Q: The target is UPF0235 protein DDG59_06610, a bacterial protein, and its sequence is: MTMRTERKFHDSSGGTAFVVRVVPKSARNEVAELMSDGTVRIHLTAPPVEGKANRQLIEFLADLFQVKASRVAILAGEKSKEKIISVEGLSPTAVEKILRDNIRDK
The starting binder, a 72-residue minibinder, is: DELERFEALVRDIAADFLGDDGRIVIEEVKPLDDDELFARFRVEYDEDGETRTRRYFLLARKNDETIHAALQ

In silico complex, binder last:
Amino acid sequence: MTMRTERKFHDSSGGTAFVVRVVPKSARNEVAELMSDGTVRIHLTAPPVEGKANRQLIEFLADLFQVKASRVAILAGEKSKEKIISVEGLSPTAVEKILRDNIRDK
Amino acid sequence: DELERFEALVRDIAADFLGDDGRIVIEEVKPLDDDELFARFRVEYDEDGETRTRRYFLLARKNDETIHAALQ
């Protein structure tokens, strides 16, 4: 493992990162839950075929956050149901508010 | 082993960020994809006479050093 030389926290350099758990093959694309550990459970209609759900996730989040898709990235966990997502151009507070405002039936 | 070394790295990174003023509690350490290691931790510190908590995650890849915080 490479020892650390450079660090990036969410309140540096103009962006936010968070953890998503993806549930594929759902009835609709939606933010299902903001879990107590900070993980966001997101339902996607796409099948669990590599690439399709990831592309849909990026597009869904870009639309939700009102940013270009190029500002949303999967930093890690591309093959995992838990993924690390970054969004450029939004503060952690803004991201949390948008997610909470868009949770399906609370 | 690899996860133990990563945990030590997490503590070292978090300590640099806090200096001597906060408490670091590691909540989870696990692998993700092949060369990806993931940790969740929280930091408890005093601000304006109140204890505040911030939750973070750290992602490390072999031969790369990247740190990202979770929302809470």
All the structures here are predicted, and the changes in binding come from a computational model's scores for those interfaces, not from measurements. Take the starting binder as the first template, meaning the best design so far. Does L37I/D64L strengthen its binding to the target?

A: No, binding is predicted to get much weaker, so the template stays. Leu37 on strand 2 and Asp64 on strand 4 both lack steady target contacts in the template. With the pair changed, the model finds no arrangement it trusts. The contacts don't explain why, and the two substitutions can't be separated.

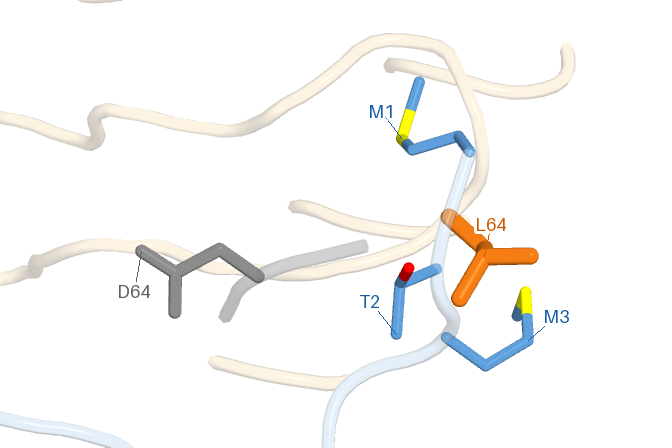
D64L laid onto the template's pose, with the old side chain in gray, the new one in orange and target residues Met1, Thr2 and Met3 in blue. These views use one predicted model apiece and draw its polar contacts as dashes; the description keeps to bonds found in a majority of the models.

Q: Give me a call on F6H/L32I/F57L: keep, cut, or indifferent?

A: Cut; binding is predicted to worsen greatly, and the template is unchanged. Phe6 on helix 1 has no steady target contact, but the other two do. Leu32 on strand 1 packs against the target's Ile84, and Phe57 on strand 3 covers its Ala17, Phe18, Val19 and Ile84. The variant has no dependable predicted pose. One possible reason is that leucine, smaller than phenylalanine and not aromatic, fills the space at 57 less well, though the step doesn't isolate that substitution.

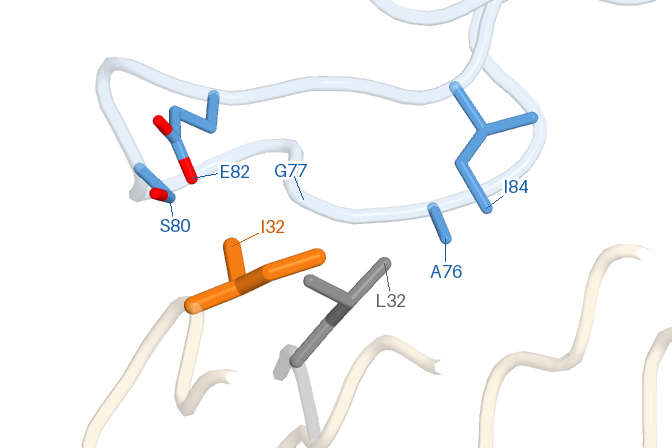
L32I, shown with target residues Ala76, Gly77, Ser80, Glu82 and Ile84.

Q: Does D16E/L71Y give this binder better affinity for the target than the template has?

A: No, about equal affinity is predicted, so neither substitution is carried forward. Asp16 on helix 1 touches nothing steadily, and neither does Glu16, which keeps the same charge. Leu71, in the loop at the binder's end, only grazes the target's Ala17 and Pro92, and Tyr71 holds no steady contact at all. The binder also shifts its pose. With so little contact at stake, a flat result is unsurprising.

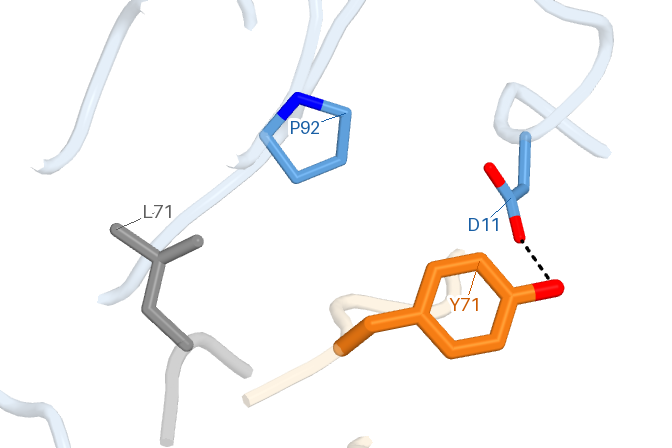
L71Y, with the old binder laid onto the new pose and target residues Asp11 and Pro92 drawn.

Q: Is the binding of the binder to the target lower or higher after K62R/D64L/I67R?

A: Lower, by prediction, and the template stays. Lys62 and Asp64 make no steady target contacts. Ile67, on strand 4, packs against the target's Arg7. The model can't place the variant reliably. A likely contributor is I67R, which swaps a nonpolar side chain for a positive one facing another positive one, but D64L and K62R came along with it.

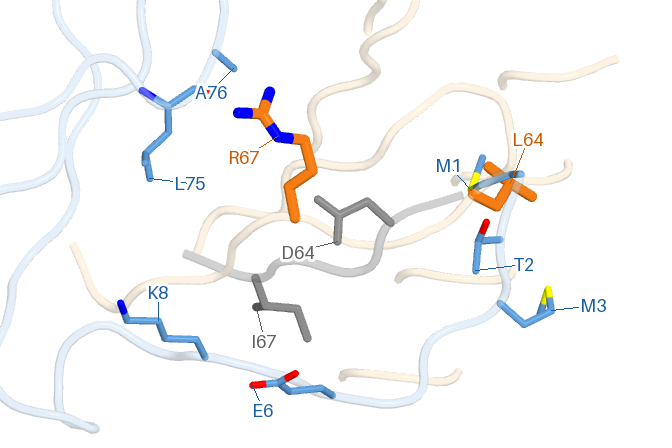
I67R and D64L laid onto the template's pose, with target residues Met1, Thr2, Met3, Glu6, Lys8, Leu75 and Ala76.

Q: Does D16V/F17L/A69P strengthen the binding of the binder to the target?

A: Yes, it strengthens binding by a large predicted margin, and all three substitutions go into the new template. Position 16 still touches nothing steadily. Leu17 on helix 1 packs on the target's Phe9, as Phe17 did. On strand 4, Ala69 packed on Phe9, whereas Pro69 packs on His10. The whole pose shifts too: Arg40 gains a salt bridge with the target's Glu82, Leu71 packs on its Leu34, and the backbone of Gln72 hydrogen-bonds to its Glu96. The added charge pairing and nonpolar contact plausibly help, but the credit can't be divided among the three.

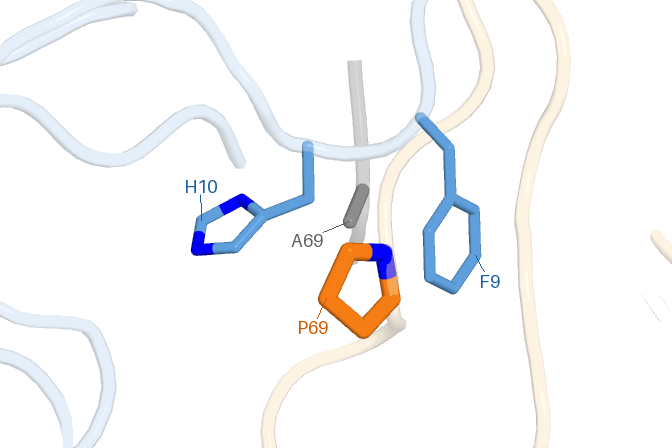
A69P, shown with target residues Phe9 and His10.

Q: Give me a call on E65V/I67L/H68F: keep, cut, or indifferent?

A: Cut; binding is predicted to worsen, and the template holds. All three sit on strand 4. Glu65 grazes the target's Arg7, while Val65 packs on it and pairs backbone to backbone with Lys8 and His10. Leu67 still packs on Phe9, as Ile67 did, and its backbone pairs with His10 and Ser12. His68 packed on Ala17; Phe68 reaches Ser12, Ala17, Leu75 and Ser86. Against those gains, Leu32 and Asp33 lose their packing on the target's Gly77 as the pose shifts. That loss may outweigh the new contacts, but this step alone doesn't show which substitution is responsible.

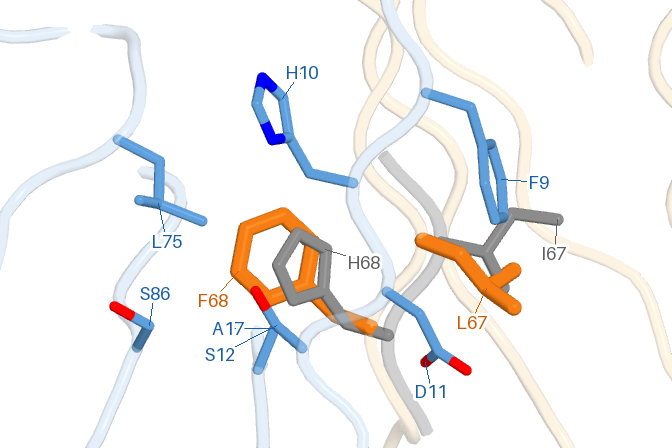
I67L and H68F, with the old binder laid onto the new pose and target residues Phe9, His10, Asp11, Ser12, Ala17, Leu75 and Ser86.

Q: Does L32E/E65D give this binder better affinity for the target than the template has?

A: No, much poorer affinity is predicted, and the template stays. Leu32 packs on the target's Gly77 and Glu65 grazes its Arg7, but the variant yields no pose worth trusting. Glu32 probably hurts by putting a charge where a nonpolar side chain packs. Asp65 keeps the negative charge on a shorter side chain, and its share of the effect is unknown.

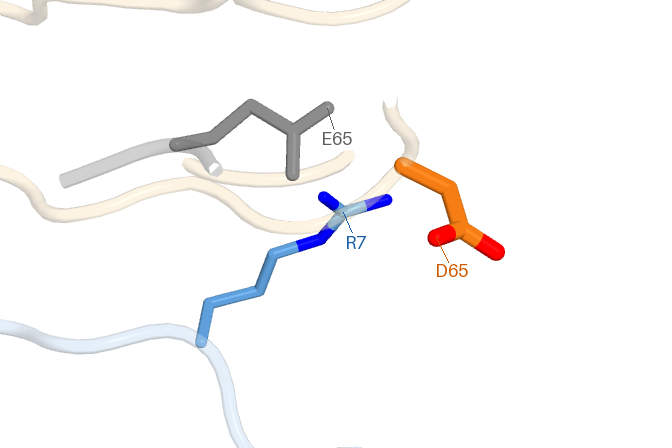
E65D laid onto the template's pose, with target residue Arg7.

Q: Is the binding of the binder to the target lower or higher after R40Y/E65Q?

A: Much lower, according to the model, so the template is kept. Arg40 on strand 2 forms salt bridges with the target's Asp37 and Glu82, and its side chain also hydrogen-bonds to Thr39 and to the backbone of Asp37. Tyr40 merely brushes Asp37. Gln65 does gain backbone pairing with Lys8 and His10 and packs on Phe9, yet Asp33 loses its hydrogen bonds to the backbone of Glu78 and Lys79. The likeliest reason is that tyrosine has no positive charge to offer two acidic residues, although E65Q changed at the same time.

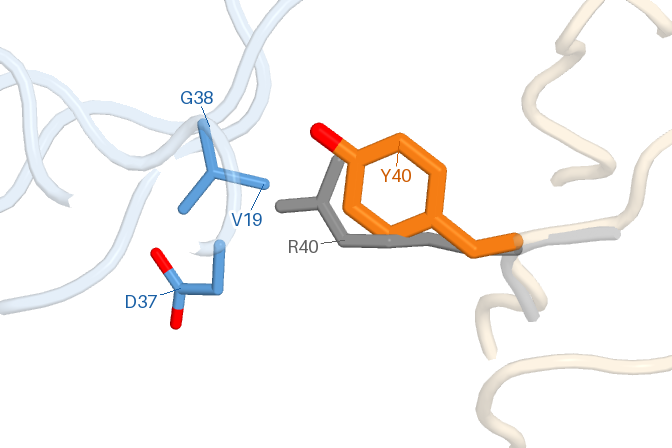
R40Y, with the old binder laid onto the new pose and target residues Val19, Asp37 and Gly38.

Q: Does L17F/A70K strengthen the binding of the binder to the target?

A: No, binding is predicted to get much weaker, and the template keeps Leu17 and Ala70. Leu17 packs on the target's Phe9; Phe17 has no steady contact. Lys70, in the end loop, gains a salt bridge with Asp11 and packs on Ala17, where Ala70 made only faint contacts. But the pose shifts, costing Arg40 its salt bridge with Glu82, Phe57 its packing on Phe18, and Ile67 its packing on Phe9. One new charge pair seems not to repay those losses.

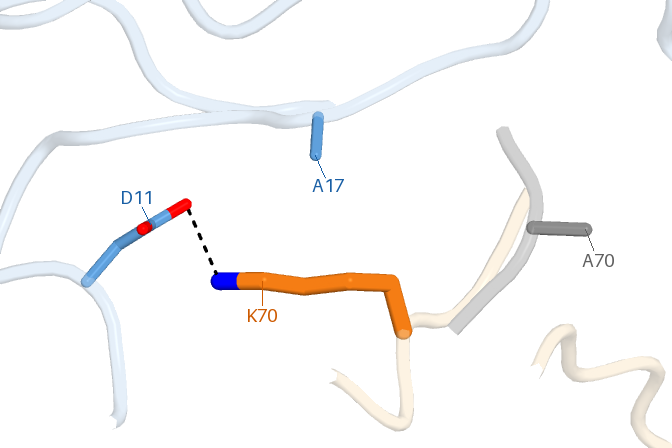
A70K, with the old binder laid onto the new pose and target residues Asp11 and Ala17.

Q: Give me a call on I67L/H68F: keep, cut, or indifferent?

A: Keep; binding is predicted to improve, and both substitutions join the template. Leu67 still packs on the target's Phe9 and gains backbone pairing with Lys8 and His10. Phe68 packs on His10, Ala17 and Leu75, where His68 had only Ala17. A large nonpolar ring probably suits Ala17 and Leu75 better than histidine does. The same pair failed alongside E65V on the same template, so in that setting E65V is the harmful part. Valine can't offer Arg7 the negative charge that Glu65 does, and Glu65 now forms a salt bridge with it.

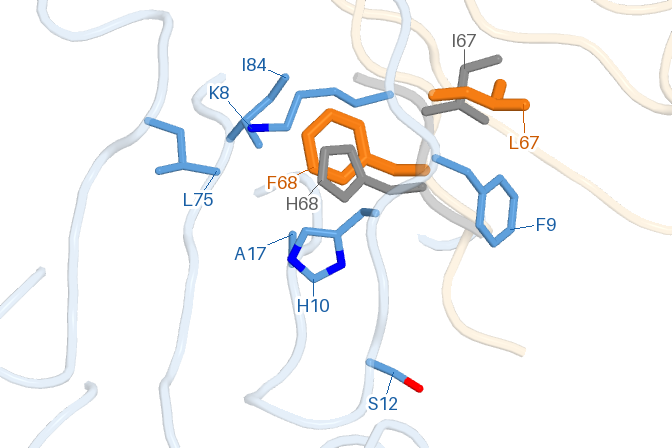
H68F and I67L, shown with target residues Lys8, Phe9, His10, Ser12, Ala17, Leu75 and Ile84.

Q: Does E36R/L67F give this binder better affinity for the target than the template has?

A: No, much poorer affinity is predicted, and the template stands. Glu36 on strand 2 packs on the target's Ala76, and its side chain hydrogen-bonds to the backbone of Gly77. Leu67 has the Phe9 packing and backbone pairing just described. The changed binder has no credible predicted pose. Arginine reverses the charge at 36 and is longer, which may spoil that contact, but L67F could be at fault as well.

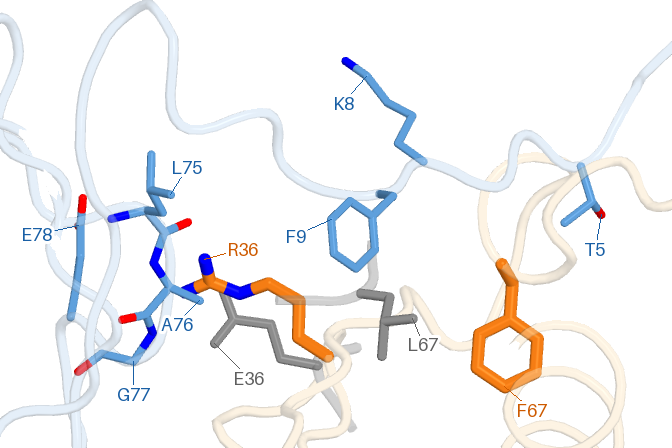
L67F and E36R laid onto the template's pose, with target residues Thr5, Lys8, Phe9, Leu75, Ala76, Gly77 and Glu78.

Q: Is the binding of the binder to the target lower or higher after L32F/L59V/R61K?

A: Much lower, by the model's estimate, with the template unchanged. Leu32 packs on the target's Gly77, Leu59 on strand 3 packs on Ala76 and Ile84, and the side chain of Arg61 hydrogen-bonds to the backbone of Leu75. The model no longer settles on a convincing pose. Valine's smaller side chain may cover Ala76 and Ile84 less well, but three contact positions changed together, so the blame can't be assigned.

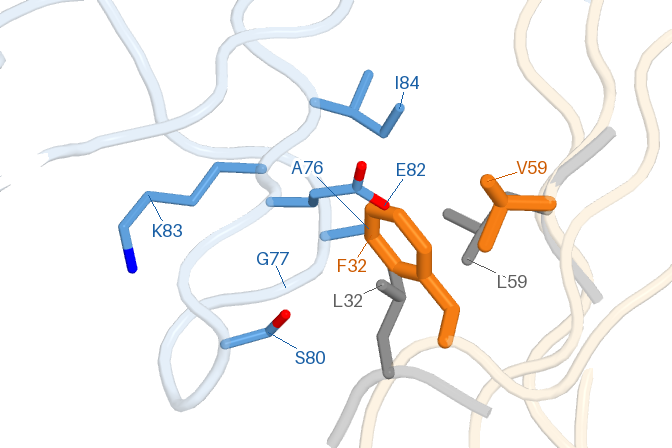
L32F and L59V, shown with target residues Ala76, Gly77, Ser80, Glu82, Lys83 and Ile84.

Q: Does F38M/Q72S strengthen the binding of the binder to the target?

A: No, binding is predicted to stay about the same, so the template keeps Phe38 and Gln72. Met38 on strand 2 packs on the target's Val19 and Ile84, just as Phe38 does; both side chains are large and nonpolar. At 72, in the end loop, the binder's backbone makes the hydrogen bonds to Glu96 and Arg100, and they survive the change. Ser72 adds a side-chain hydrogen bond to Glu96, with no clear predicted benefit.

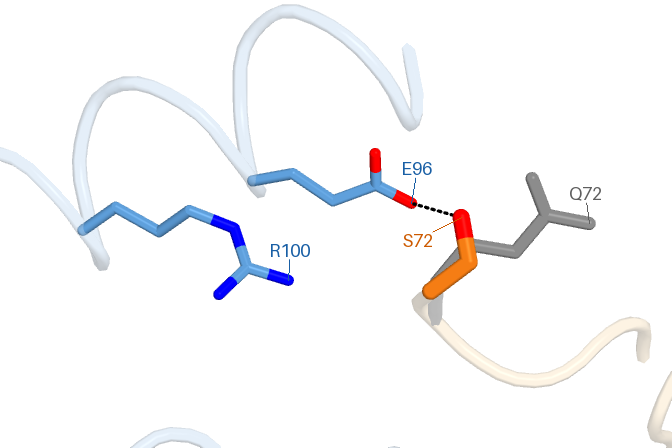
Q72S, shown with target residues Glu96 and Arg100.

Q: Give me a call on Y56H/E65P: keep, cut, or indifferent?

A: Cut; binding is predicted to worsen greatly, and the template remains. Tyr56 on strand 3 packs on the target's Phe9, and His56 loses that contact. Glu65 pairs its backbone with Glu6 and Lys8 and forms a salt bridge with Arg7. Pro65 instead packs on Phe9 and pairs with His10, and its neighbors Asp64, Thr66 and Leu67 also trade some contacts for ones farther along the target strand. Losing the charge opposite Arg7 probably hurts, as may losing the tyrosine ring, but the two effects are mixed.

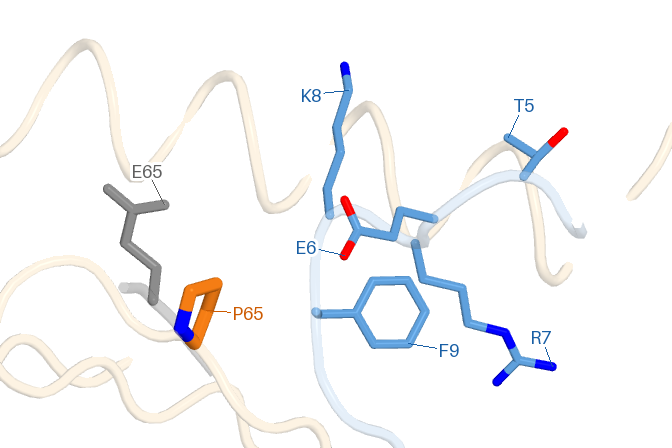
E65P, shown with target residues Thr5, Glu6, Arg7, Lys8 and Phe9.

Q: Does I13V/L32F/E65P give this binder better affinity for the target than the template has?

A: No, poorer affinity is predicted, and nothing is carried forward. Val13 on helix 1 packs on the target's Arg7, as Ile13 does. Phe32 touches more than Leu32 did, reaching Ala76, Gly77, Glu82 and Ile84. Pro65, however, only skims Arg7 and Lys8, giving up the salt bridge and the backbone pairing. That loss is the most visible candidate, since proline carries no charge for Arg7, but the step doesn't prove it.

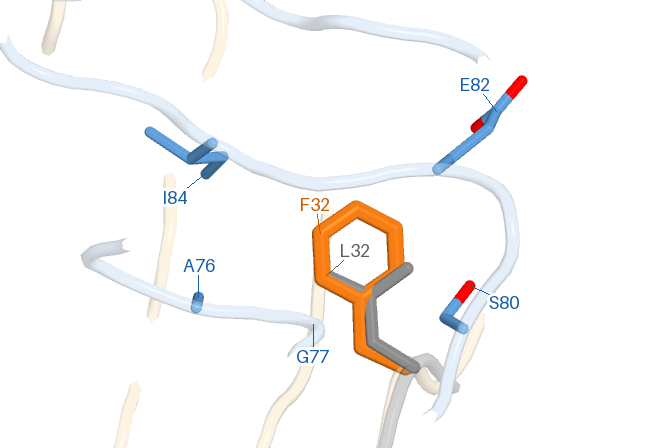
L32F, shown with target residues Ala76, Gly77, Ser80, Glu82 and Ile84.

Q: Is the binding of the binder to the target lower or higher after G19P/L32F/R61K?

A: Much lower, the model predicts, and the template is again unchanged. Gly19 sits in a loop without steady target contact, while Leu32 packs on Gly77 and Arg61 holds the backbone of Leu75. No reliable pose emerges. Lysine keeps the positive charge at 61, so charge alone may not replace arginine there. Still, G19P could disturb the binder's own fold, and the contacts can't settle it.

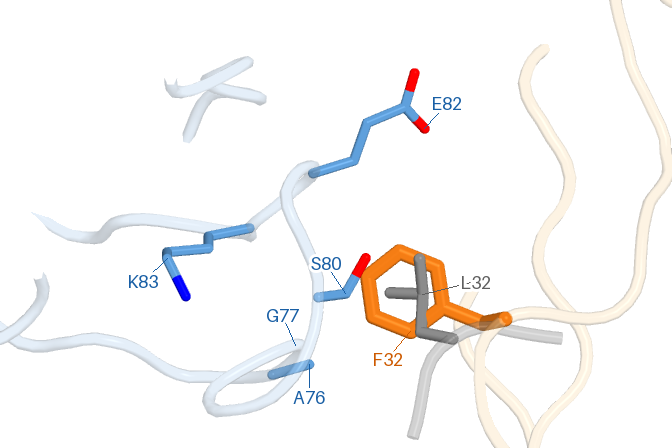
L32F, shown with target residues Ala76, Gly77, Ser80, Glu82 and Lys83.

Q: Which design is the best overall, and how does it differ from the start?

A: It is the template set by I67L/H68F, which also carries D16V, F17L and A69P. Its predicted binding is far better than the starting design's, with a confidently predicted interface. Its sequence is: DELERFEALVRDIAAVLLGDDGRIVIEEVKPLDDDELFARFRVEYDEDGETRTRRYFLLARKNDETLFPALQ

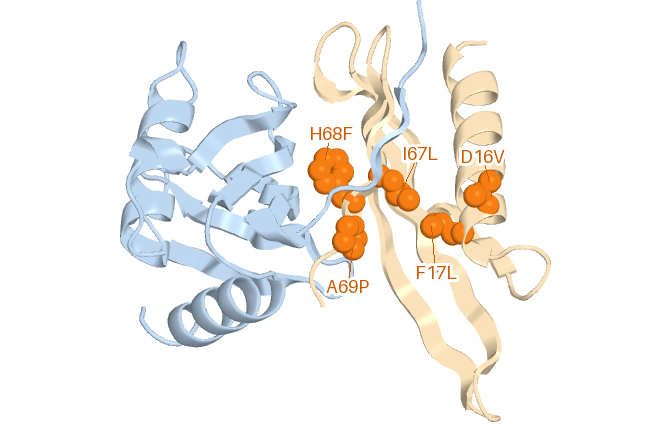
The whole complex, with the target in pale blue, the binder in pale orange and the side chains that differ from the start as orange spheres.

Q: What does this target want from a binder?

A: The predictions favor a strand 4 that pairs with the target's edge from Glu6 to His10. There, position 65 does best with glutamate facing Arg7: valine is the harmful part of one step, and aspartate, glutamine and proline appear only in weaker combinations. Position 67 wants a medium-sized nonpolar side chain against Phe9, with leucine favored; arginine and phenylalanine both sit in losing combinations. Phenylalanine at 68 covers Ala17 and Leu75.

Elsewhere, the predictions favor arginine at 40 for acidic Asp37 and Glu82, and glutamate at 36 and arginine at 61 for the target's backbone at Gly77 and Leu75. Nonpolar side chains suit 32, 38, 57 and 59, around Val19, Ala76, Gly77 and Ile84. Leucine is the safest choice at 32, since isoleucine, glutamate and phenylalanine all came with losses, while 38 seems to tolerate methionine. Leucine at 17 and tyrosine at 56 suit Phe9.

What to avoid is losing the charge partners of Arg7, Asp37 and Glu82, or putting a charge where the binder packs nonpolar side chains. A new contact isn't enough if the pose shifts and older ones break. Most of these substitutions were tried in groups, so apart from E65V, the lessons for single positions remain tentative.